Scientist: Which surface of the target does this nanobody cover?

Colleague: The active-site face of a thioredoxin from Diabrotica: an exposed tryptophan, the start of the adjoining helix and neighbouring loops. Both the structures and the binding outcomes here are computer predictions, not measurements.

Scientist: The target sequence is MLIEIENKADLQNRLKEAGDSLVILEFIASWCGPCKMIGPKVEQLAKRFQDILFFRIDVDEFEDISLQYEVTSMPTFVFMQNNETLETLIGANSEKLVQAVNTYYSLSD

The starting nanobody, our first reference, is QVQLQESGGGLVQPGGSLRLSCAASGRTLSSNFNSWFRQAPGKEREFVAVANWRSGDIFYADSVQGRFTVSRDDAKNTVYLQMNSLKPEDTAVYYCAIEDEDGEAGFYAYWGQGTQVTVSS

Predicted structure:
């Protein structure tokens, strides 16, 4: 399930509501070519894995969030469960993204 | 030091064609992401196209799909944007960019200075 984050309070509430669900934070920007290229794959994964929570965060609108997660390049994917970071993937590598989703989904199942 | 230089812009009539070039120095294009963006007066920068030269994947904005084609010449370390069936709304300064080979767009991705394309009768 893909959710576009509206503000920091929205993110905090959604993380609290996530419970034990696998959460993937996707940090993007409108000026990011690689973000545009991987976007369709992220949408495909979100449809396939309905019980995984994908939170899309625009770094230009939410500088405080991007600073908290130390994001300096896009796209960045932060895998989380129970408010703990499991792994951070940097860059638009679709194969690595799919592998990480499958790995952490099977561990959480 | 990575430098990008766009060229090939100009004035063209609607329905016409132009080919933009982006010559790179200081970095090889063959294993990188290459993007094209454009900016019309008074508007925000708009995505046009992105290529992953390692995988061969290319993605276009809906507004240019079927009319624009990205290609490269490795011997010249140059990427191209072939623009066909040009419309007045394609009028803009066109910028090329090179992103990291891992597909990262950091704050300081390498950008050219831009080349003006004007589509007018």
């Amino acid at each position: 399930m893909l959710i576009e984050i509206e503000n920091k309070a929205d993110l905090q509430n959604r993380l609290k509501e996530a419970g034990d669900s696998l959460v993937i934070l996707e940090f993007i920007a409108s000026w990011c070519g690689p973000c545009k290229m991987i976007g369709p794959k992220v949408e495909q994964l979100a449809k396939r894995f309905q019980d995984i929570l994908f939170f899309r965060i625009d770094v230009d609108e939410f500088e405080d969030i991007s600073l908290q997660y130390e994001v300096t390049s896009m796209p960045t994917f932060v895998f989380m469960q129970n408010n703990e970071t499991l792994e951070t993937l940097i860059g638009a590598n679709s194969e690595k993204l799919v592998q990480a989703v499958n790995t952490y989904y099977s561990l959480s199942d | 030091q990575v430098q990008l230089q766009e060229s090939g812009g100009g004035l063209v009539q609607p329905g016409g064609s132009l080919r933009l070039s982006c010559a790179a120095s200081g970095r090889t294009l063959s294993s990188n992401f290459n993007s094209w963006f454009r900016q019309a007066p008074g508007k925000e920068r708009e995505f046009v196209a992105v290529a992953n030269w390692r995988s061969g994947d290319i993605f276009y904005a809906d507004s240019v799909q079927g009319r624009f084609t990205v290609s490269r010449d490795d011997a010249k370390n140059t990427v191209y944007l072939q623009m066909n069936s040009l419309k007045p709304e394609d009028t803009a300064v066109y910028y090329c960019a090179i992103e990291d080979e891992d597909g990262e767009a950091g704050f300081y991705a390498y950008w050219g200075q831009g080349t003006q394309v004007t589509v007018s009768s």

Numbering runs sequentially along each chain, with no antibody scheme. How do they meet?

Colleague: The binder's CDR1 and CDR2 cover the target's helix around Pro34 and Met37, while framework residues touch its Trp31, Gly33 and Lys36. CDR3 runs from that tryptophan along the target loops carrying Met74 and Ala92.

Scientist: What does the binder mutant V50N, E104Q, A105L do?

Colleague: It comes out far behind in the prediction, with no reliable pose. Val50 in CDR2 rests on the target's Gly33 and Met37. In CDR3, Glu104 hydrogen-bonds to the target's Ser73, and Ala105 pairs backbones with Met74. Burying a polar asparagine or squeezing in leucine could hurt, but the swaps can't be separated.

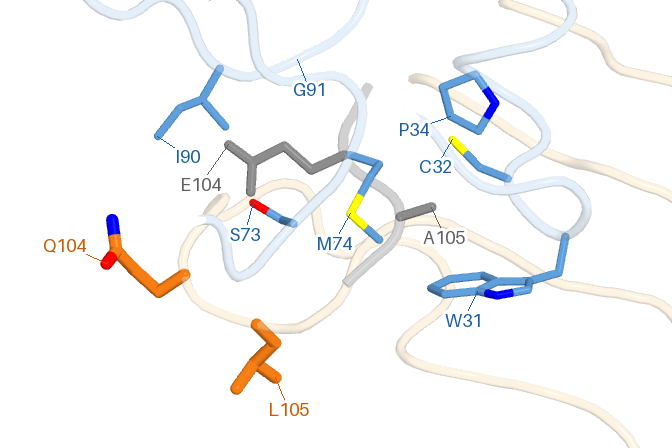
A105L and E104Q laid onto the earlier pose near target Trp31, Ser73 and Met74, with old side chains gray, new ones orange and target residues blue. Each close-up shows one of several predicted models, with close polar atoms joined by dashes; the discussion ignores those that don't recur across predictions.

Scientist: And D102N, in CDR3?

Colleague: That comes out ahead in the prediction and becomes the reference. Asparagine keeps aspartate's backbone hydrogen bond to the target's Ala92, and the binder's Val50 gains contact with Pro34. Removing a charge from an acidic loop may help, though the contacts don't establish why.

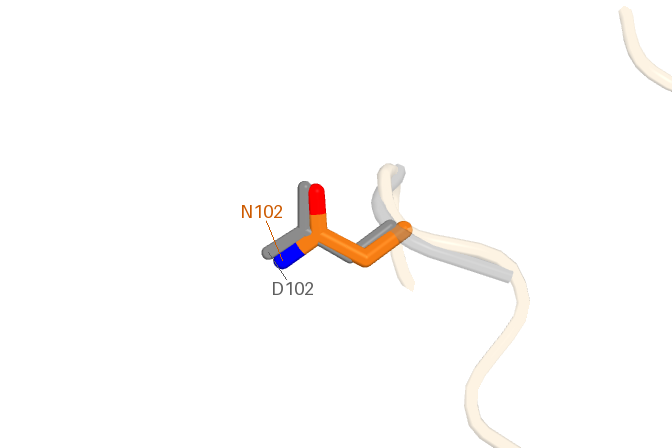
D102N, with no target residue close enough to draw.

Scientist: With Asn102 kept, what about S35D, V50I, F59Y?

Colleague: The prediction puts it far behind, without a trustworthy placement. In the reference, Ser35 of CDR1 grazes the target's Gly33 and Pro34, while Val50 and Phe59 cover the helix around Met37. Added charge and bulk may suit that largely nonpolar patch poorly.

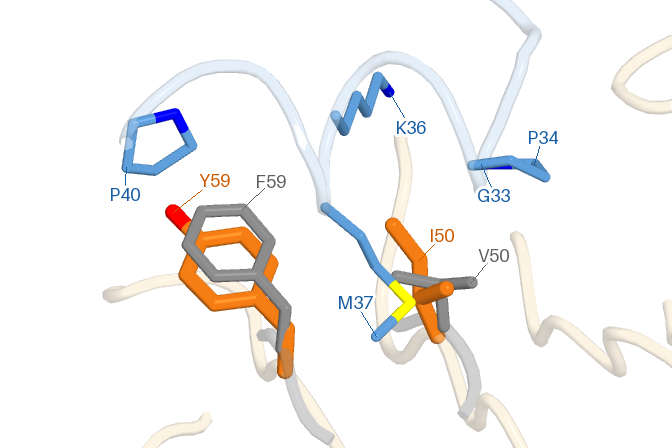
V50I and F59Y by target Gly33, Pro34, Lys36, Met37 and Pro40.

Scientist: S35T, V50H, G103R?

Colleague: Far behind as well, and the pose is uncertain. Histidine puts a polar ring where valine meets the target's helix. Arginine replaces a flexible CDR3 glycine whose backbone bonds to the target's Ala92. Either could be costly.

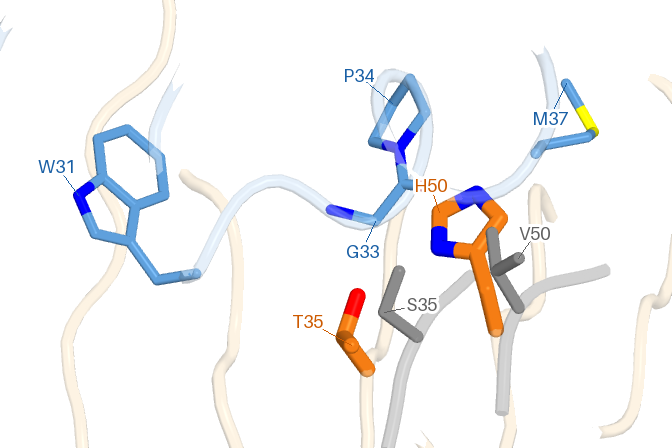
V50H and S35T near target Trp31, Gly33, Pro34 and Met37.

Scientist: How does I58T, F59W, E99D fare?

Colleague: It falls far behind, with no dependable complex. Ile58 only brushes the target, but Phe59 lies across its Lys36, Met37 and Pro40, and Glu99 in CDR3 touches its Pro34. Tryptophan may be too broad, or aspartate too short.

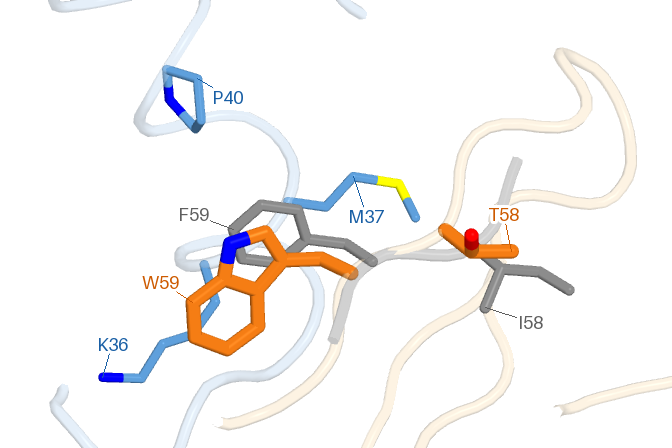
F59W and I58T beside target Lys36, Met37 and Pro40.

Scientist: What about E99Y alone?

Colleague: It lands far behind in the prediction. Tyrosine keeps glutamate's contact with the target's Pro34, packs on Gly33, and hydrogen-bonds to the backbone of Trp31 and Gly33. However, the binder's Phe33 and Asn102 both lose the target's Ala92, and Val50 loses Pro34. Perhaps the surrounding loop accommodates the ring poorly.

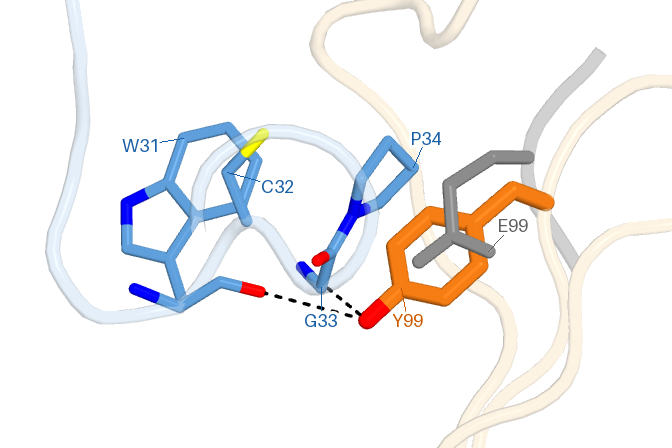
E99Y with target Trp31, Cys32, Gly33 and Pro34.

Scientist: S35V, A105S, G106S?

Colleague: This mutant trails far behind, in a shifted pose. Val35 packs on the target's Pro34, and Ser106 bonds to its Thr72 backbone. But Ser105 gives up alanine's packing on target Trp31 and Cys32 and the backbone bond to Met74. The new contacts apparently don't compensate.

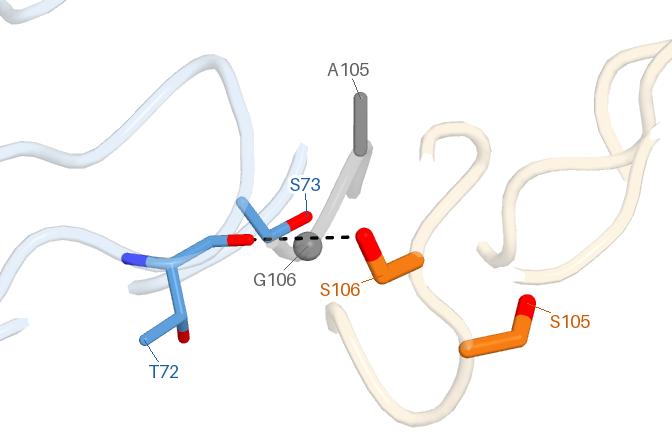
A105S and G106S near target Thr72 and Ser73, with the old binder laid onto the new pose.

Scientist: And S35G, N102Q, F107W?

Colleague: Far behind, with no convincing binding mode. The reference's Phe107, in CDR3, nestles among the target's Trp31, Val59, Thr72 and Met74. A larger ring might not fit there, though the other swaps could also be responsible.

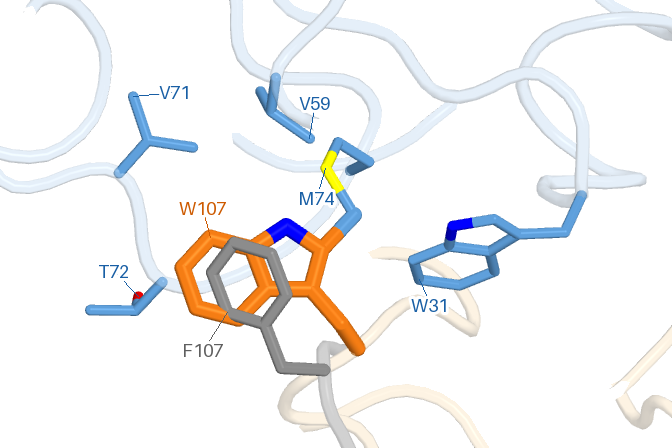
F107W among target Trp31, Val59, Thr72 and Met74.

Scientist: What happens with S35D, G103Y, F107M?

Colleague: The prediction leaves it far behind. Asp35 gains a hydrogen bond to the target's Gly33 backbone, but the binder shifts. Tyr103 loses glycine's bond to target Ala92, and Met107 merely skims Ser73 in place of phenylalanine's nonpolar packing. Those losses probably outweigh the gain.

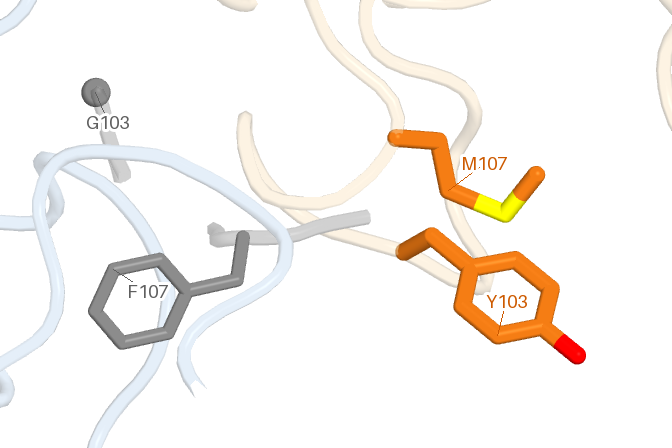
F107M and G103Y, with the old binder laid onto the new pose and no target residue close enough to draw.

Scientist: F59Q, N102L, F107Y?

Colleague: It also comes out far behind, and the pose moves. Gln59 hardly touches the target helix that phenylalanine covers, Leu102 loses the bond to target Ala92, and Tyr107 trades its nonpolar neighbours for Ser73. Several separate grips seem to loosen together.

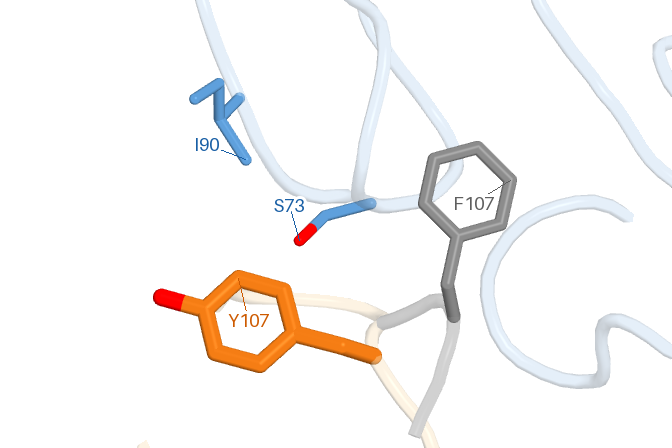
F107Y near target Ser73 and Ile90, with the old binder laid onto the new pose.

Scientist: How about S35Y, A51G, A105S?

Colleague: That drops far behind, and its placement is unreliable. Ser35 and Ala51 make only glancing contact in the reference. Tyrosine might crowd the target's helix, glycine loosen CDR2, or serine weaken the packing against target Trp31 and Cys32.

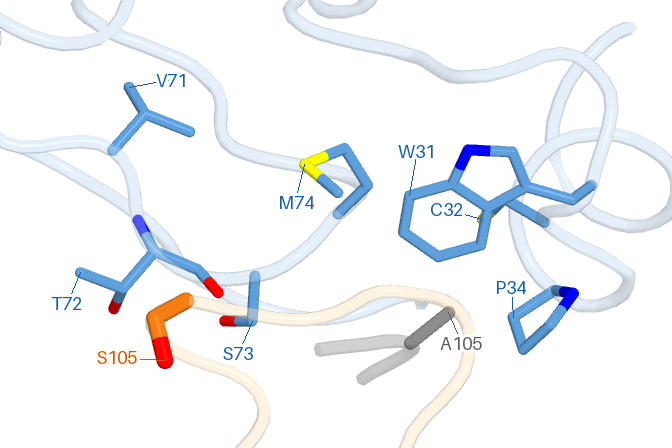
A105S laid onto the earlier pose, near target Trp31, Cys32 and Met74.

Scientist: D57Q by itself?

Colleague: The single swap puts it far behind, with no credible pose. Asp57 in CDR2 packs on the target's Met37. Its charge or shorter length may matter, but that contact doesn't explain so large an effect.

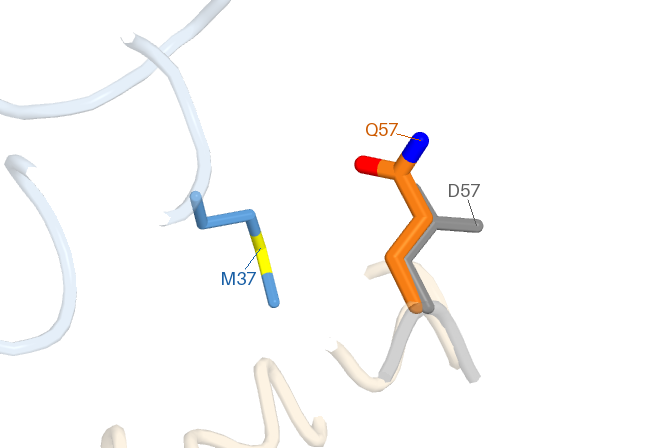
D57Q laid onto the earlier pose beside target Met37.

Scientist: And G106A by itself?

Colleague: It comes out far behind in the prediction. Where glycine barely reaches the target, alanine makes a backbone bond with its Met74. The binder's Glu99 and Glu104 gain hydrogen bonds too, while its Phe33, Phe37 and Val50 each lose a packing contact. Extra hydrogen bonds alone don't guarantee a gain.

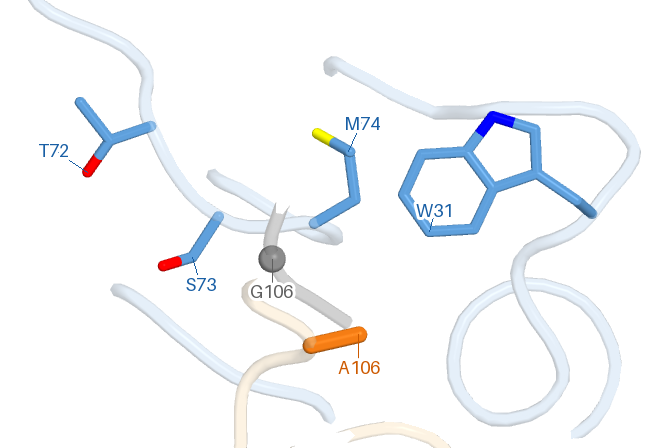
G106A with target Trp31, Thr72, Ser73 and Met74.

Scientist: What about E99Y, G106A, A109V together?

Colleague: This one comes out ahead in the prediction and is the new reference. Tyr99 bonds to the backbone of the target's Trp31 and Gly33, and Ala106 to that of Met74. Both now pack on Trp31, as does Val109, where alanine had no steady contact. The binder's Glu104 also settles against target Gly91 and Ala92.

The packing lost with G106A alone is still lost, so I infer that enclosing the tryptophan compensates. Two of these swaps fall behind separately, and A109V never appears alone, so the credit belongs to the combination.

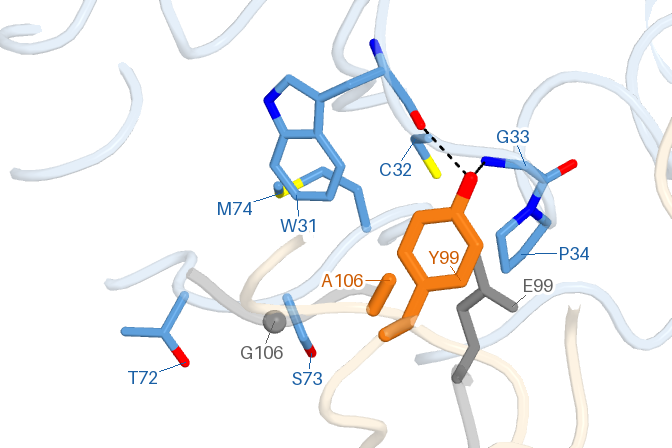
E99Y and G106A around target Trp31, Gly33, Pro34 and Met74.

Scientist: From that reference, F33Y, N52K, A106G?

Colleague: It slips far behind, with no settled pose. The binder's Phe33 and Asn52 both touch the target's Met37, where a hydroxyl or a charge may be unwelcome. Glycine also removes the methyl that Ala106 sets against target Trp31 and Pro34.

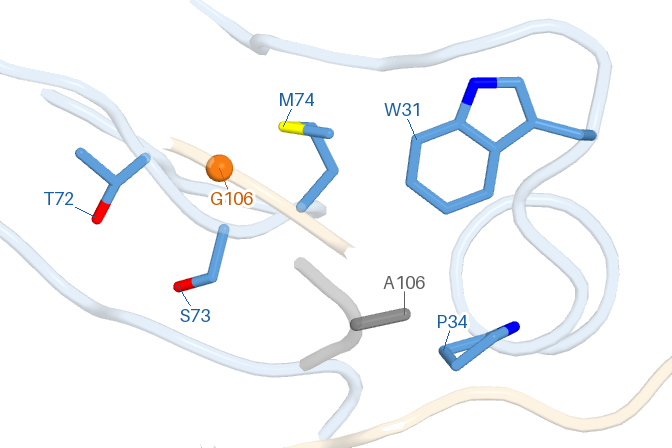
A106G laid onto the earlier pose, near target Trp31, Pro34 and Met74.

Scientist: Y99I?

Colleague: Far behind, and no pose can be trusted. Isoleucine has neither tyrosine's flat ring nor its hydroxyl for bonding to the backbone of target Trp31 and Gly33. Being hydrophobic is apparently not enough here.

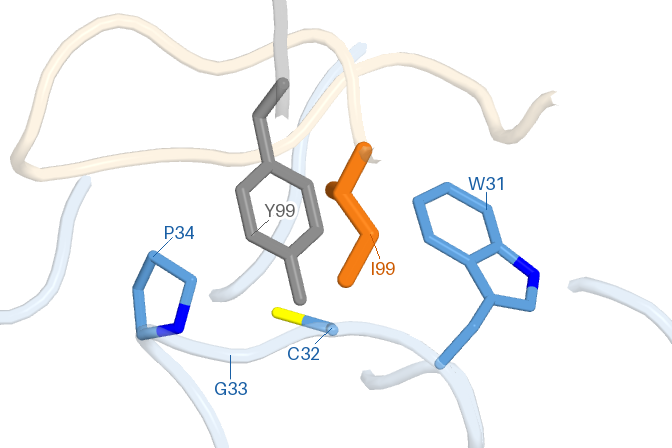
Y99I next to target Trp31, Cys32, Gly33 and Pro34.

Scientist: F59A, N102Y, A106Y?

Colleague: The prediction places it far behind. Ala59 gives up most of phenylalanine's contact with the target's helix, and Tyr102 makes no steady contact. Tyr106 loses alanine's packing and its bond to target Met74, suggesting that the ring is too large.

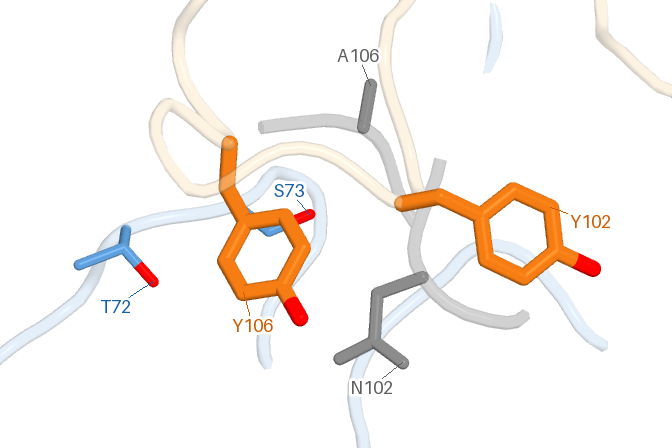
A106Y and N102Y near target Thr72 and Ser73, with the old binder laid onto the new pose.

Scientist: What does V50I do on its own?

Colleague: It comes out behind in the prediction. Isoleucine keeps the target's Gly33 and Met37 and adds Pro34, but the binder's Phe33 loses Met37 and Tyr99 loses its packing on Gly33. The extra carbon seems to displace its neighbours.

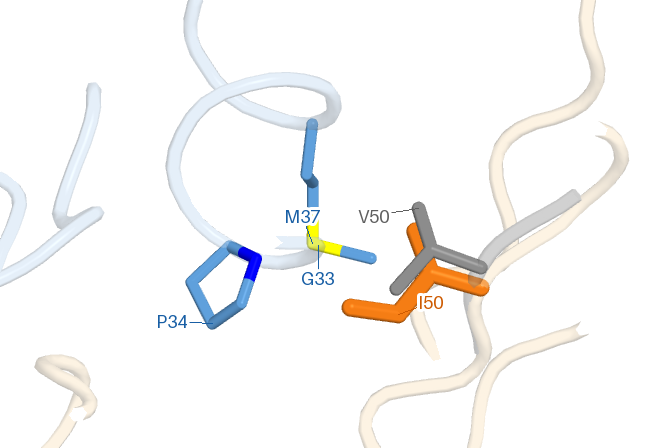
V50I against target Gly33, Pro34 and Met37.

Scientist: And Y99S, N102A, A105I?

Colleague: That ends up far behind. Ser99 loses tyrosine's hydrogen bonds and scarcely reaches the target's Pro34, while Ala102 has no steady contact. Ile105 only grazes target Ser73 and Met74, where alanine packs, perhaps because its bulk holds the loop away.

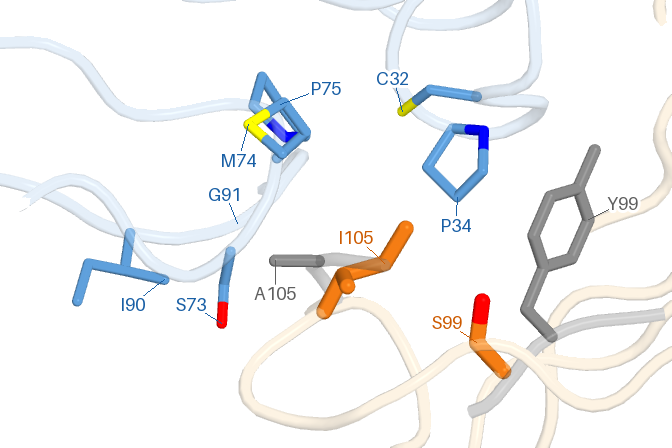
A105I and Y99S near target Pro34, Ser73, Met74 and Ile90.

Scientist: Which design is best overall?

Colleague: The one carrying D102N, E99Y, G106A and A109V. It comes out far ahead of the start in the prediction, with a confidently modelled interface.

Its sequence is QVQLQESGGGLVQPGGSLRLSCAASGRTLSSNFNSWFRQAPGKEREFVAVANWRSGDIFYADSVQGRFTVSRDDAKNTVYLQMNSLKPEDTAVYYCAIYDENGEAAFYVYWGQGTQVTVSS

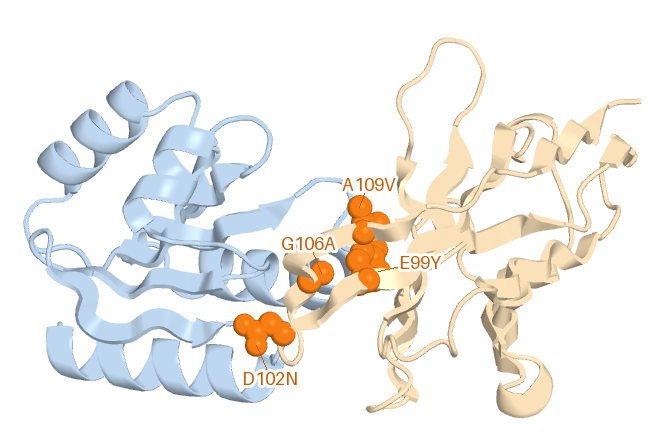
The whole final complex, with the target pale blue, the binder pale orange and side chains that differ from the start as orange spheres.

Scientist: So what does this target want from a binder?

Colleague: The predictions favor surrounding its Trp31, here with the binder's Tyr99, Ala106 and Val109, introduced together, plus framework Phe37 and Trp111. In that setting, position 99 suits a ring that can also hydrogen-bond to the target's backbone. Small residues at 105 and 106 lie close to the target's Met74 loop, Glu104 pairs backbones with its Ala92, and asparagine is preferred over aspartate at 102.

Over the target's helix, they favor keeping the binder's Phe33 and Phe59, a compact Val50, and Asp57. Avoid enlarging 50, lengthening 57 or stripping the ring from 99. Bulk at 105 or 106 and replacements for Ser35 or Phe107 also look unfavorable, though that evidence comes only from combined swaps.